# Tuning a helical minibinder against a NifU family protein

The target is a NifU family protein from Actinomycetes, and the sequence used here may be just one domain of it. The binding site is a mostly helical surface, largely nonpolar with a few polar and positively charged side chains.

Target sequence: MSGQQIVLEELERALETIRPRLRGHAGDMTAEIAAPGVVAVTFEGACETCPAMAVTYAGLVRTELLAVAGVQTVKASQVHASGRSLNRIAKALGGRVVDVESPAPEAQRS

Starting binder, 78 residues: SRRRRKLRRLLDRIFRRAREKGLTLAFGVSEEQVYRIFEDFAESGDPEDASLAHALVAALFGDPELASEEEFRDVLAD

This is the structural model for those sequences.
């Protein structure tokens, strides 16, 4: 009953939905499973400095990938907007927000 | 308020430009929702708002040239 494994077929299906909607970027993206439950996204081509990348990431790419069974975290090192800004975008577009703070590890246990 | 009225005028121009280019809104949002989203940005006073507003329009219509960041900065700095 541990349904935390990412299903590659569902990941690929999500990517097929996302790629045509990357208009305005003139580029592509790839995604890989970086760790259990973690998907890393790389934008390719003209997208690397495009101002729409953060919006497309937070509103489309991350939101769609988080809906894939087994995906708990989505990461994209190329997206430089703050986690707060990404969540504002996601919330505005009806997408998913993610935690921007996590509890500190052992030092904050009472 | 004056900032909200200026923003609404800018969005009206942007929507007109989009219609002339045959562009439609992505993400399943309506024009009314876009007005509401941008009004929330105008009320926040966040220094990133002009950049975010520009990026949002670019992504929603798939055209980064539909509006400039400077247009948003002019409206939101007021």
């Amino acid at each position: 009953m541990s349904g935390q494994q990412i299903v590659l077929e569902e990941l690929e299906r999500a990517l097929e939905t996302i790629r045509p909607r990357l208009r305005g970027h003139a580029g592509d993206m790839t995604a890989e499973i970086a760790a259990p439950g973690v998907v890393a996204v790389t934008f390719e081509g003209a997208c690397e400095t495009c101002p729409a990348m953060a919006v497309t990431y937070a509103g489309l790419v991350r939101t769609e990938l988080l809906a894939v069974a087994g995906v708990q975290t989505v990461k994209a090192s190329q997206v430089h907007a703050s986690g707060r800004s990404l969540n504002r975008i996601a919330k505005a577009l009806g997408g998913r927000v993610v935690d921007v703070e996590s509890p500190a590890p052992e030092a904050q246990r009472s | 308020s004056r900032r909200r009225r200026k923003l609404r005028r800018l969005l009206d121009r942007i929507f007109r430009r989009a219609r002339e280019k045959g562009l439609t809104l992505a993400f399943g949002v309506s024009e009314e929702q876009v007005y509401r989203i941008f009004e929330d940005f105008a009320e926040s006073g966040d220094p990133e708002d002009a950049s975010l507003a520009h990026a949002l329009v670019a992504a929603l219509f798939g055209d980064p040239e539909l509006a400039s960041e400077e247009e948003f900065r002019d409206v939101l700095a007021d």

All structures and binding changes described here are computational predictions, not experimental observations.

Two stretches of the target form the site, roughly P51 to L60 and S85 to G94. At the start, the binder's third helix lays L52, A55, L56 and A59 across them, helped by I37 and F41 from helix 2 and F27 from a loop. Binder D46 and D49 form salt bridges with target R88. Each design below is compared with its parent, the best design up to that point.

## F27L/I37V/L56Y/F61A

Together, F27L/I37V/L56Y/F61A give a predicted loss. In the parent, F27 rests on target L60 and L93, I37 on target A92, and L56 on target V55 and L93, while F61 has no consistent partner. The new design cannot be placed reliably on the target, and no single change can be blamed.

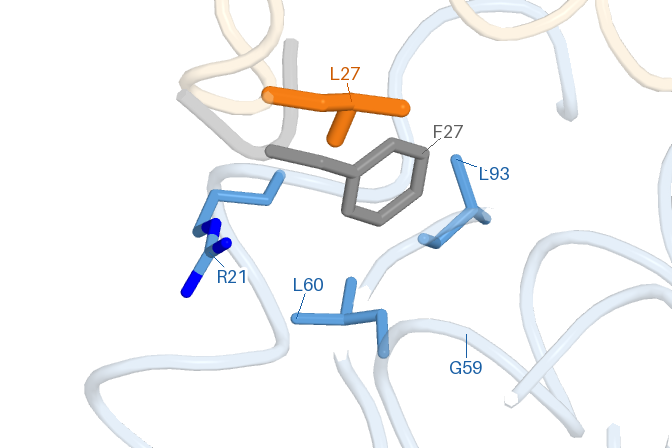
F27L overlaid on the parent's pose near target R21, G59, L60 and L93, with the old side chain gray, the new one orange and target residues blue. These views use one predicted model apiece and draw its polar contacts as dashes; the text counts only contacts that most of the models share.

## A53M

A53M is predicted to be advantageous. Neither side chain makes a lasting target contact from this helix 3 position, so the effect may be indirect. Elsewhere, binder A58 settles onto target P51 and A52, F27 trades target L60 for V55, and polar links from binder S44 and D46 to target R88 and R84 disappear. This design becomes the parent.

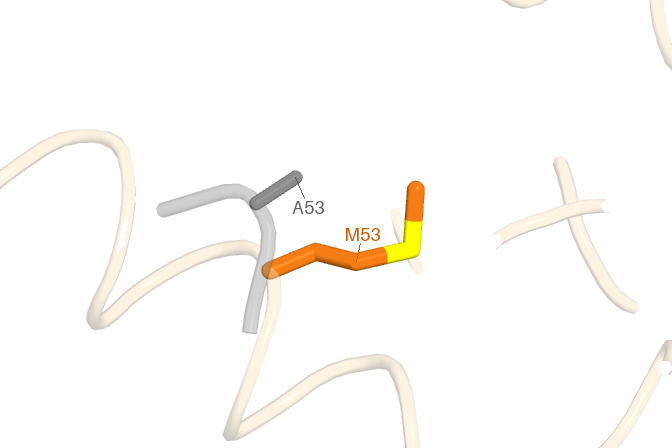
A53M, with no target residue near enough to be shown.

## A55M

A55M brings a predicted loss. The helix 3 alanine only grazes target P51, A52 and V55. Methionine packs against target P51, but binder H54 loses its own contact with that proline, suggesting that the longer side chain displaces a neighbor.

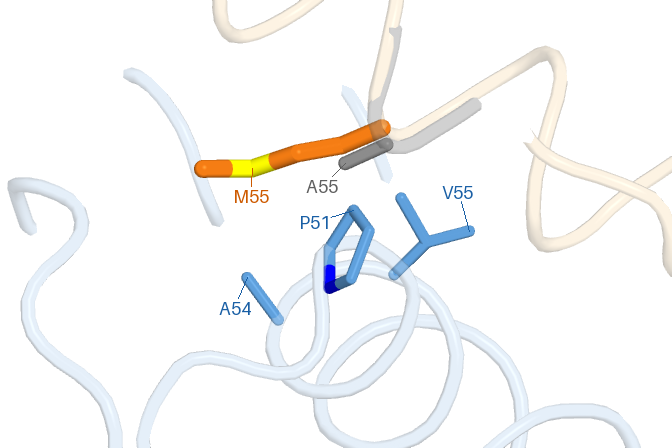
A55M beside target P51, A54 and V55.

## A59L

A59L is predicted to be severely damaging. Binder A59 sits against target A52 and V55, and with leucine there is no trustworthy bound arrangement. The helices probably approach too closely here to admit three more carbons.

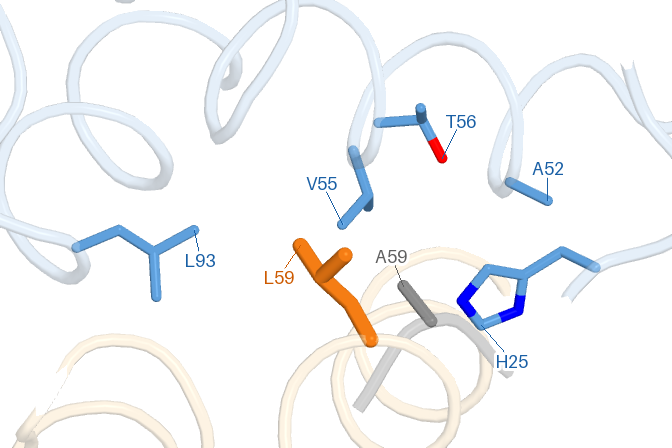
A59L among target H25, A52, V55, T56 and L93.

## L52R

With L52R comes a large predicted loss. Leucine lies against target S85 and I89, whereas the arginine design finds no convincing pose. Burying a charge against the target's isoleucine is a likely cost.

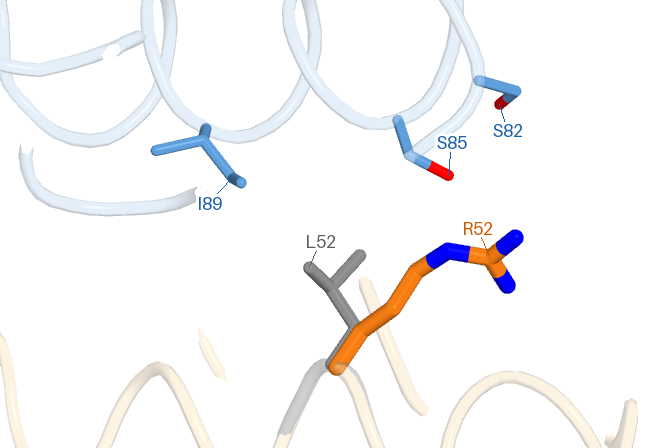
L52R superimposed on the parent's pose, with target S82, S85 and I89.

## A59P

A59P produces a steep predicted loss. Alanine's fit against target A52 and V55 gives way to an uncertain placement of the whole binder. Proline lacks the backbone NH needed for helical hydrogen bonding, so it may distort helix 3 just where it meets the target.

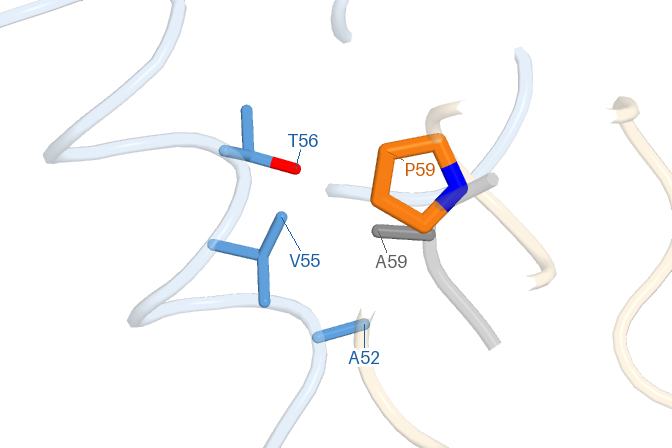
A59P facing target A52, V55 and T56.

## F41H

F41H is predicted to be highly damaging. From helix 2, phenylalanine leans on target R88, a pairing that can offer both nonpolar packing and cation–π attraction. The histidine design has no dependable pose, perhaps because its smaller, more polar ring does both jobs less well.

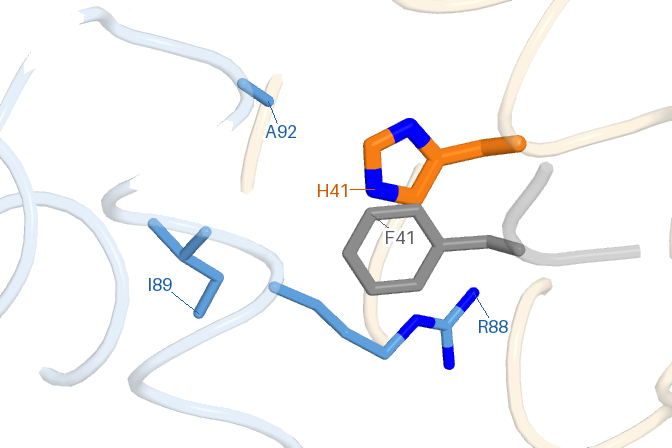
F41H with target R88, I89 and A92.

## Q33R

Q33R yields a predicted gain. Glutamine at this helix 2 position has no regular partner, but arginine donates a hydrogen bond to the backbone of target A92. That residue lies near the end of a helix, where carbonyl oxygens are often exposed, and arginine's length and charge plausibly suit the spot. The parent now carries A53M/Q33R.

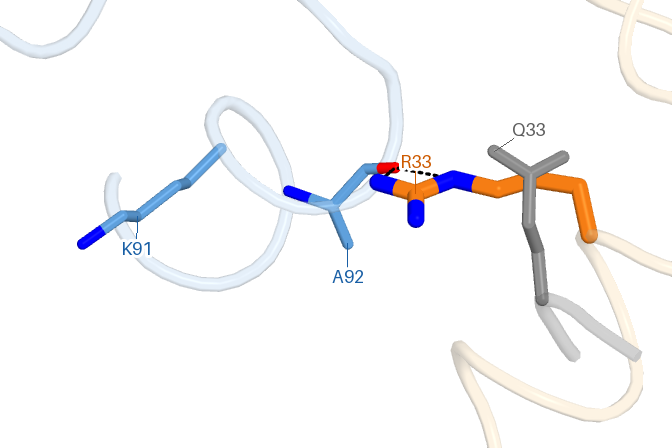
Q33R next to target K91 and A92.

## F41I

The predicted loss from F41I is large. In this parent, F41 covers target R88 and I89, while the isoleucine design cannot be docked with confidence. Taken with F41H, this suggests that the position needs a broad nonpolar ring, and that hydrophobicity alone is insufficient.

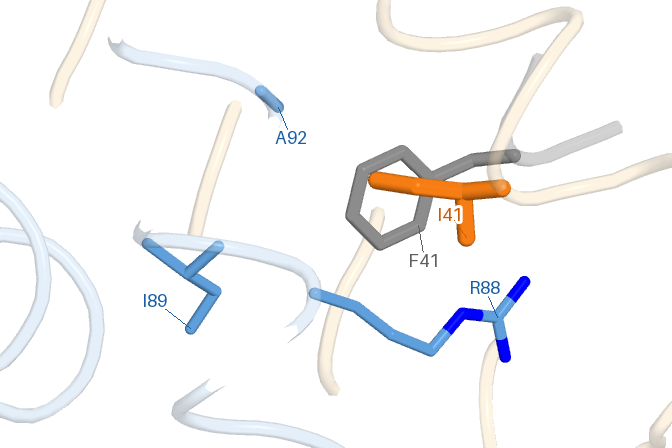
F41I with target R88, I89 and A92.

## A58L

A58L is predicted to be strongly damaging. The helix 3 alanine nestles against target P51 and A52, but leucine merely brushes target H25 and A52. The larger side chain makes poorer contact, probably because it cannot fit where the methyl group does.

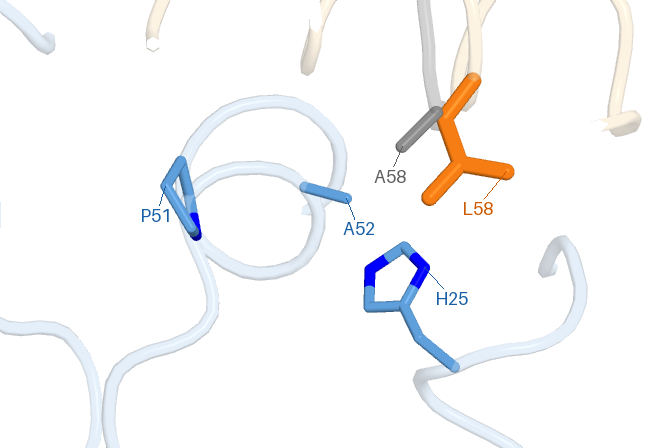
A58L near target H25, P51 and A52.

## E20R/E43D/L52I/L60I

The combination E20R/E43D/L52I/L60I is predicted to be advantageous. Binder positions 20, in helix 1, and 43, in helix 2, have no stable target contact before or after. L52 packs only on target S85 in this parent, while I52 also engages target I89. Position 60 stays marginal: leucine skims target R23 and L93, and isoleucine just L93.

Better nonpolar packing at 52 is a plausible explanation, but no design isolates it. All four changes pass into the new parent.

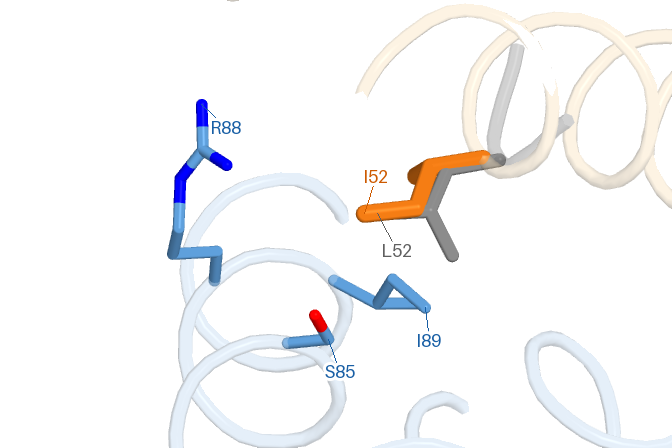
L52I beside target S85, R88 and I89.

## A59G

A59G is predicted to be tolerated, leaving binding about level. Removing the methyl group reduces the packing on target A52 and V55 to a light touch. Staying small seems to matter more here than the contact itself. The parent keeps alanine.

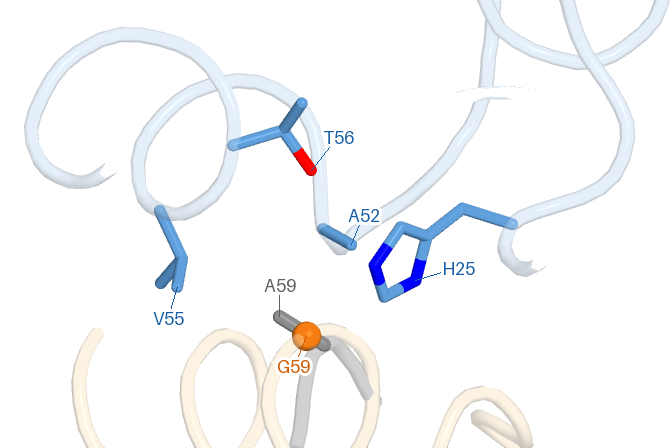
A59G with target H25, A52, V55 and T56.

## F27N

F27N causes a large predicted loss. The loop phenylalanine spans target V55, G59 and L93, and asparagine holds on to none of them. Binder L56 picks up target L93, but A58 loses target P51 and A52, and A59 loses target A52. A small polar side chain appears unable to anchor this nonpolar patch, with effects that spread to helix 3.

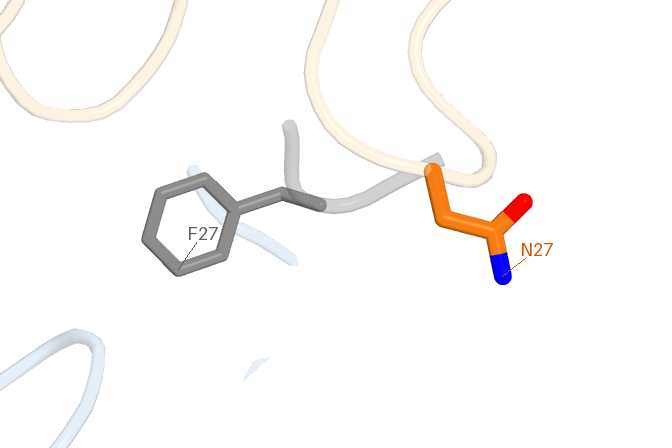
F27N, with the parent overlaid on the new pose and no target residue within drawing distance.

## F27Y

F27Y is predicted to be damaging. Tyrosine keeps the ring's contacts with target G59 and L93 but gives up target V55. The predicted loss is smaller than with asparagine, suggesting that the ring is useful while the added hydroxyl fits this patch poorly.

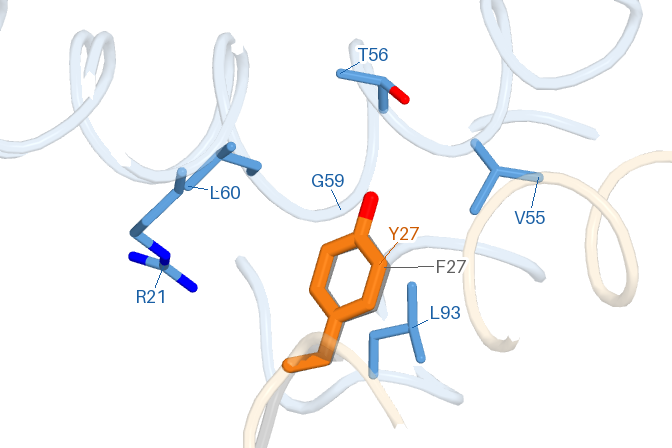
F27Y among target R21, V55, T56, G59, L60 and L93.

## A59I

For A59I, the result is a major predicted loss. Isoleucine still packs on target A52 and V55, and binder A55 and L56 gain contacts with target A52 and L93, respectively. However, F27 leaves target V55, and A58 leaves target P51 and A52. The extra bulk probably forces the binder to sit differently.

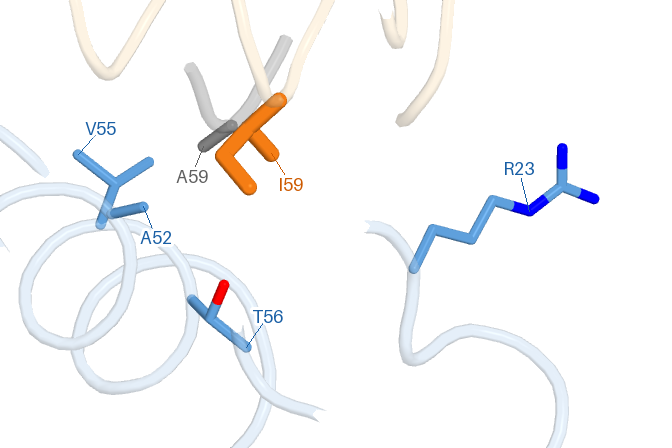
A59I near target R23, A52, V55 and T56.

## A58V

A58V is predicted to be tolerated, with no clear gain or loss. Valine meets target H25 and A52 in place of P51 and A52. Meanwhile, binder A59 loses target A52, and the binder's loop residue P64 loses target P51. There seems to be room for valine, though not for leucine. Alanine stays in the parent.

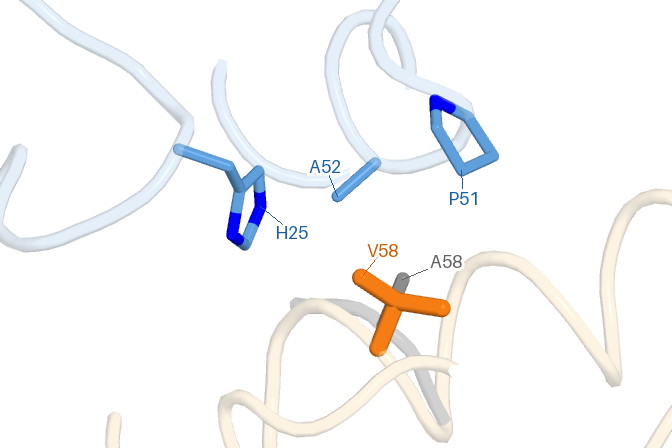
A58V beside target H25, P51 and A52.

## R33L

R33L leads to a predicted loss. Leucine's side chain cannot hydrogen-bond to the backbone of target A92 and finds no replacement contact. Binder P64 also slips off target P51. This supports the idea that arginine helps through its polar tip.

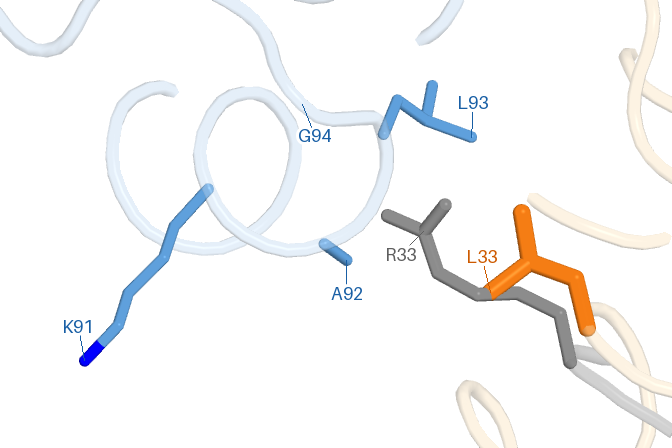
R33L with target K91, A92, L93 and G94.

## I60R

I60R is predicted to be very damaging. The helix 3 isoleucine only just reaches target L93, and arginine has no persistent partner. Binder I52 and A55 even gain packing on target R88 and P51, respectively. These contacts do not explain so large an effect.

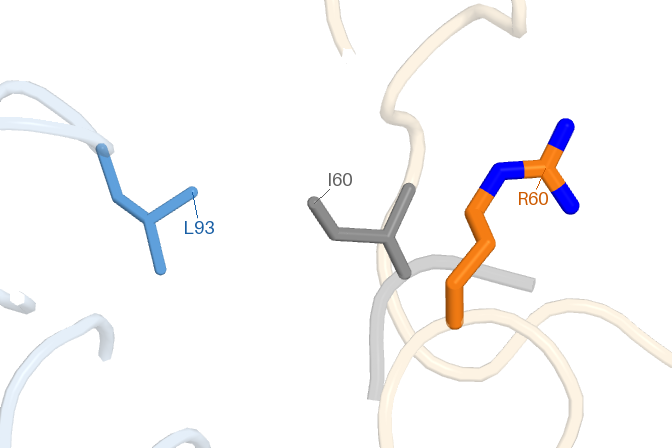
I60R alongside target L93.

## R3K/F41H/I52L/G62P

R3K/F41H/I52L/G62P gives a large predicted loss. Binder positions 3, in helix 1, and 62, in a loop, lack steady target contacts in either design. H41 makes only glancing contact with target R88, and L52 keeps target I89 but loses S85, which now hydrogen-bonds to binder E48. F41H is a suspect, given its effect alone in an earlier parent, but the other changes may contribute.

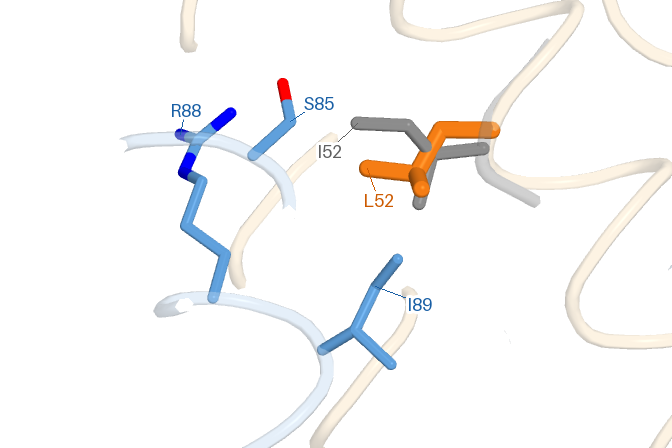
I52L near target S85, R88 and I89.

## The resulting design

The best design overall is the one produced by E20R/E43D/L52I/L60I, which also inherits A53M and Q33R. It shows a large predicted gain over the start, with moderate confidence in its modelled interface.

Final sequence: SRRRRKLRRLLDRIFRRARRKGLTLAFGVSEERVYRIFEDFADSGDPEDASIMHALVAAIFGDPELASEEEFRDVLAD

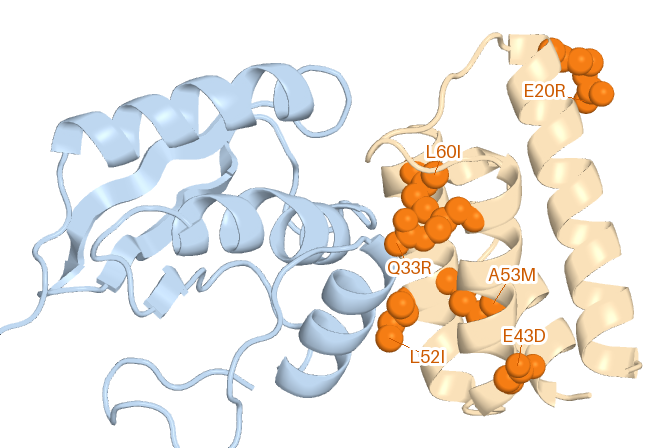
The final complex, with the target pale blue, the binder pale orange and side chains that differ from the start as orange spheres.

## What this target wants from a binder

The predictions favor two phenylalanine anchors: binder F27 over target V55, G59 and L93, and F41 against target R88. Around them, aliphatic side chains supply packing, with I37 on target A92, I52 on target S85 and I89, and L56 on target V55. The polar links are a salt bridge from D49 to target R88 and a hydrogen bond from R33 to the backbone of target A92. Methionine is favored at binder position 53, despite having no steady target contact.

Where helix 3 crosses target P51, A52 and V55, the predictions favor small side chains. Alanine suits binder positions 55, 58 and 59, with valine tolerated at 58 and glycine at 59, while binder H54 and P64 pack on target P51.

The changes to avoid, according to the predictions, are methionine at binder position 55, leucine at 58, bulk or proline at 59, arginine at 52 or 60, and leucine at 33. They also argue against replacing either phenylalanine, since even tyrosine at 27 and histidine at 41 bring predicted losses.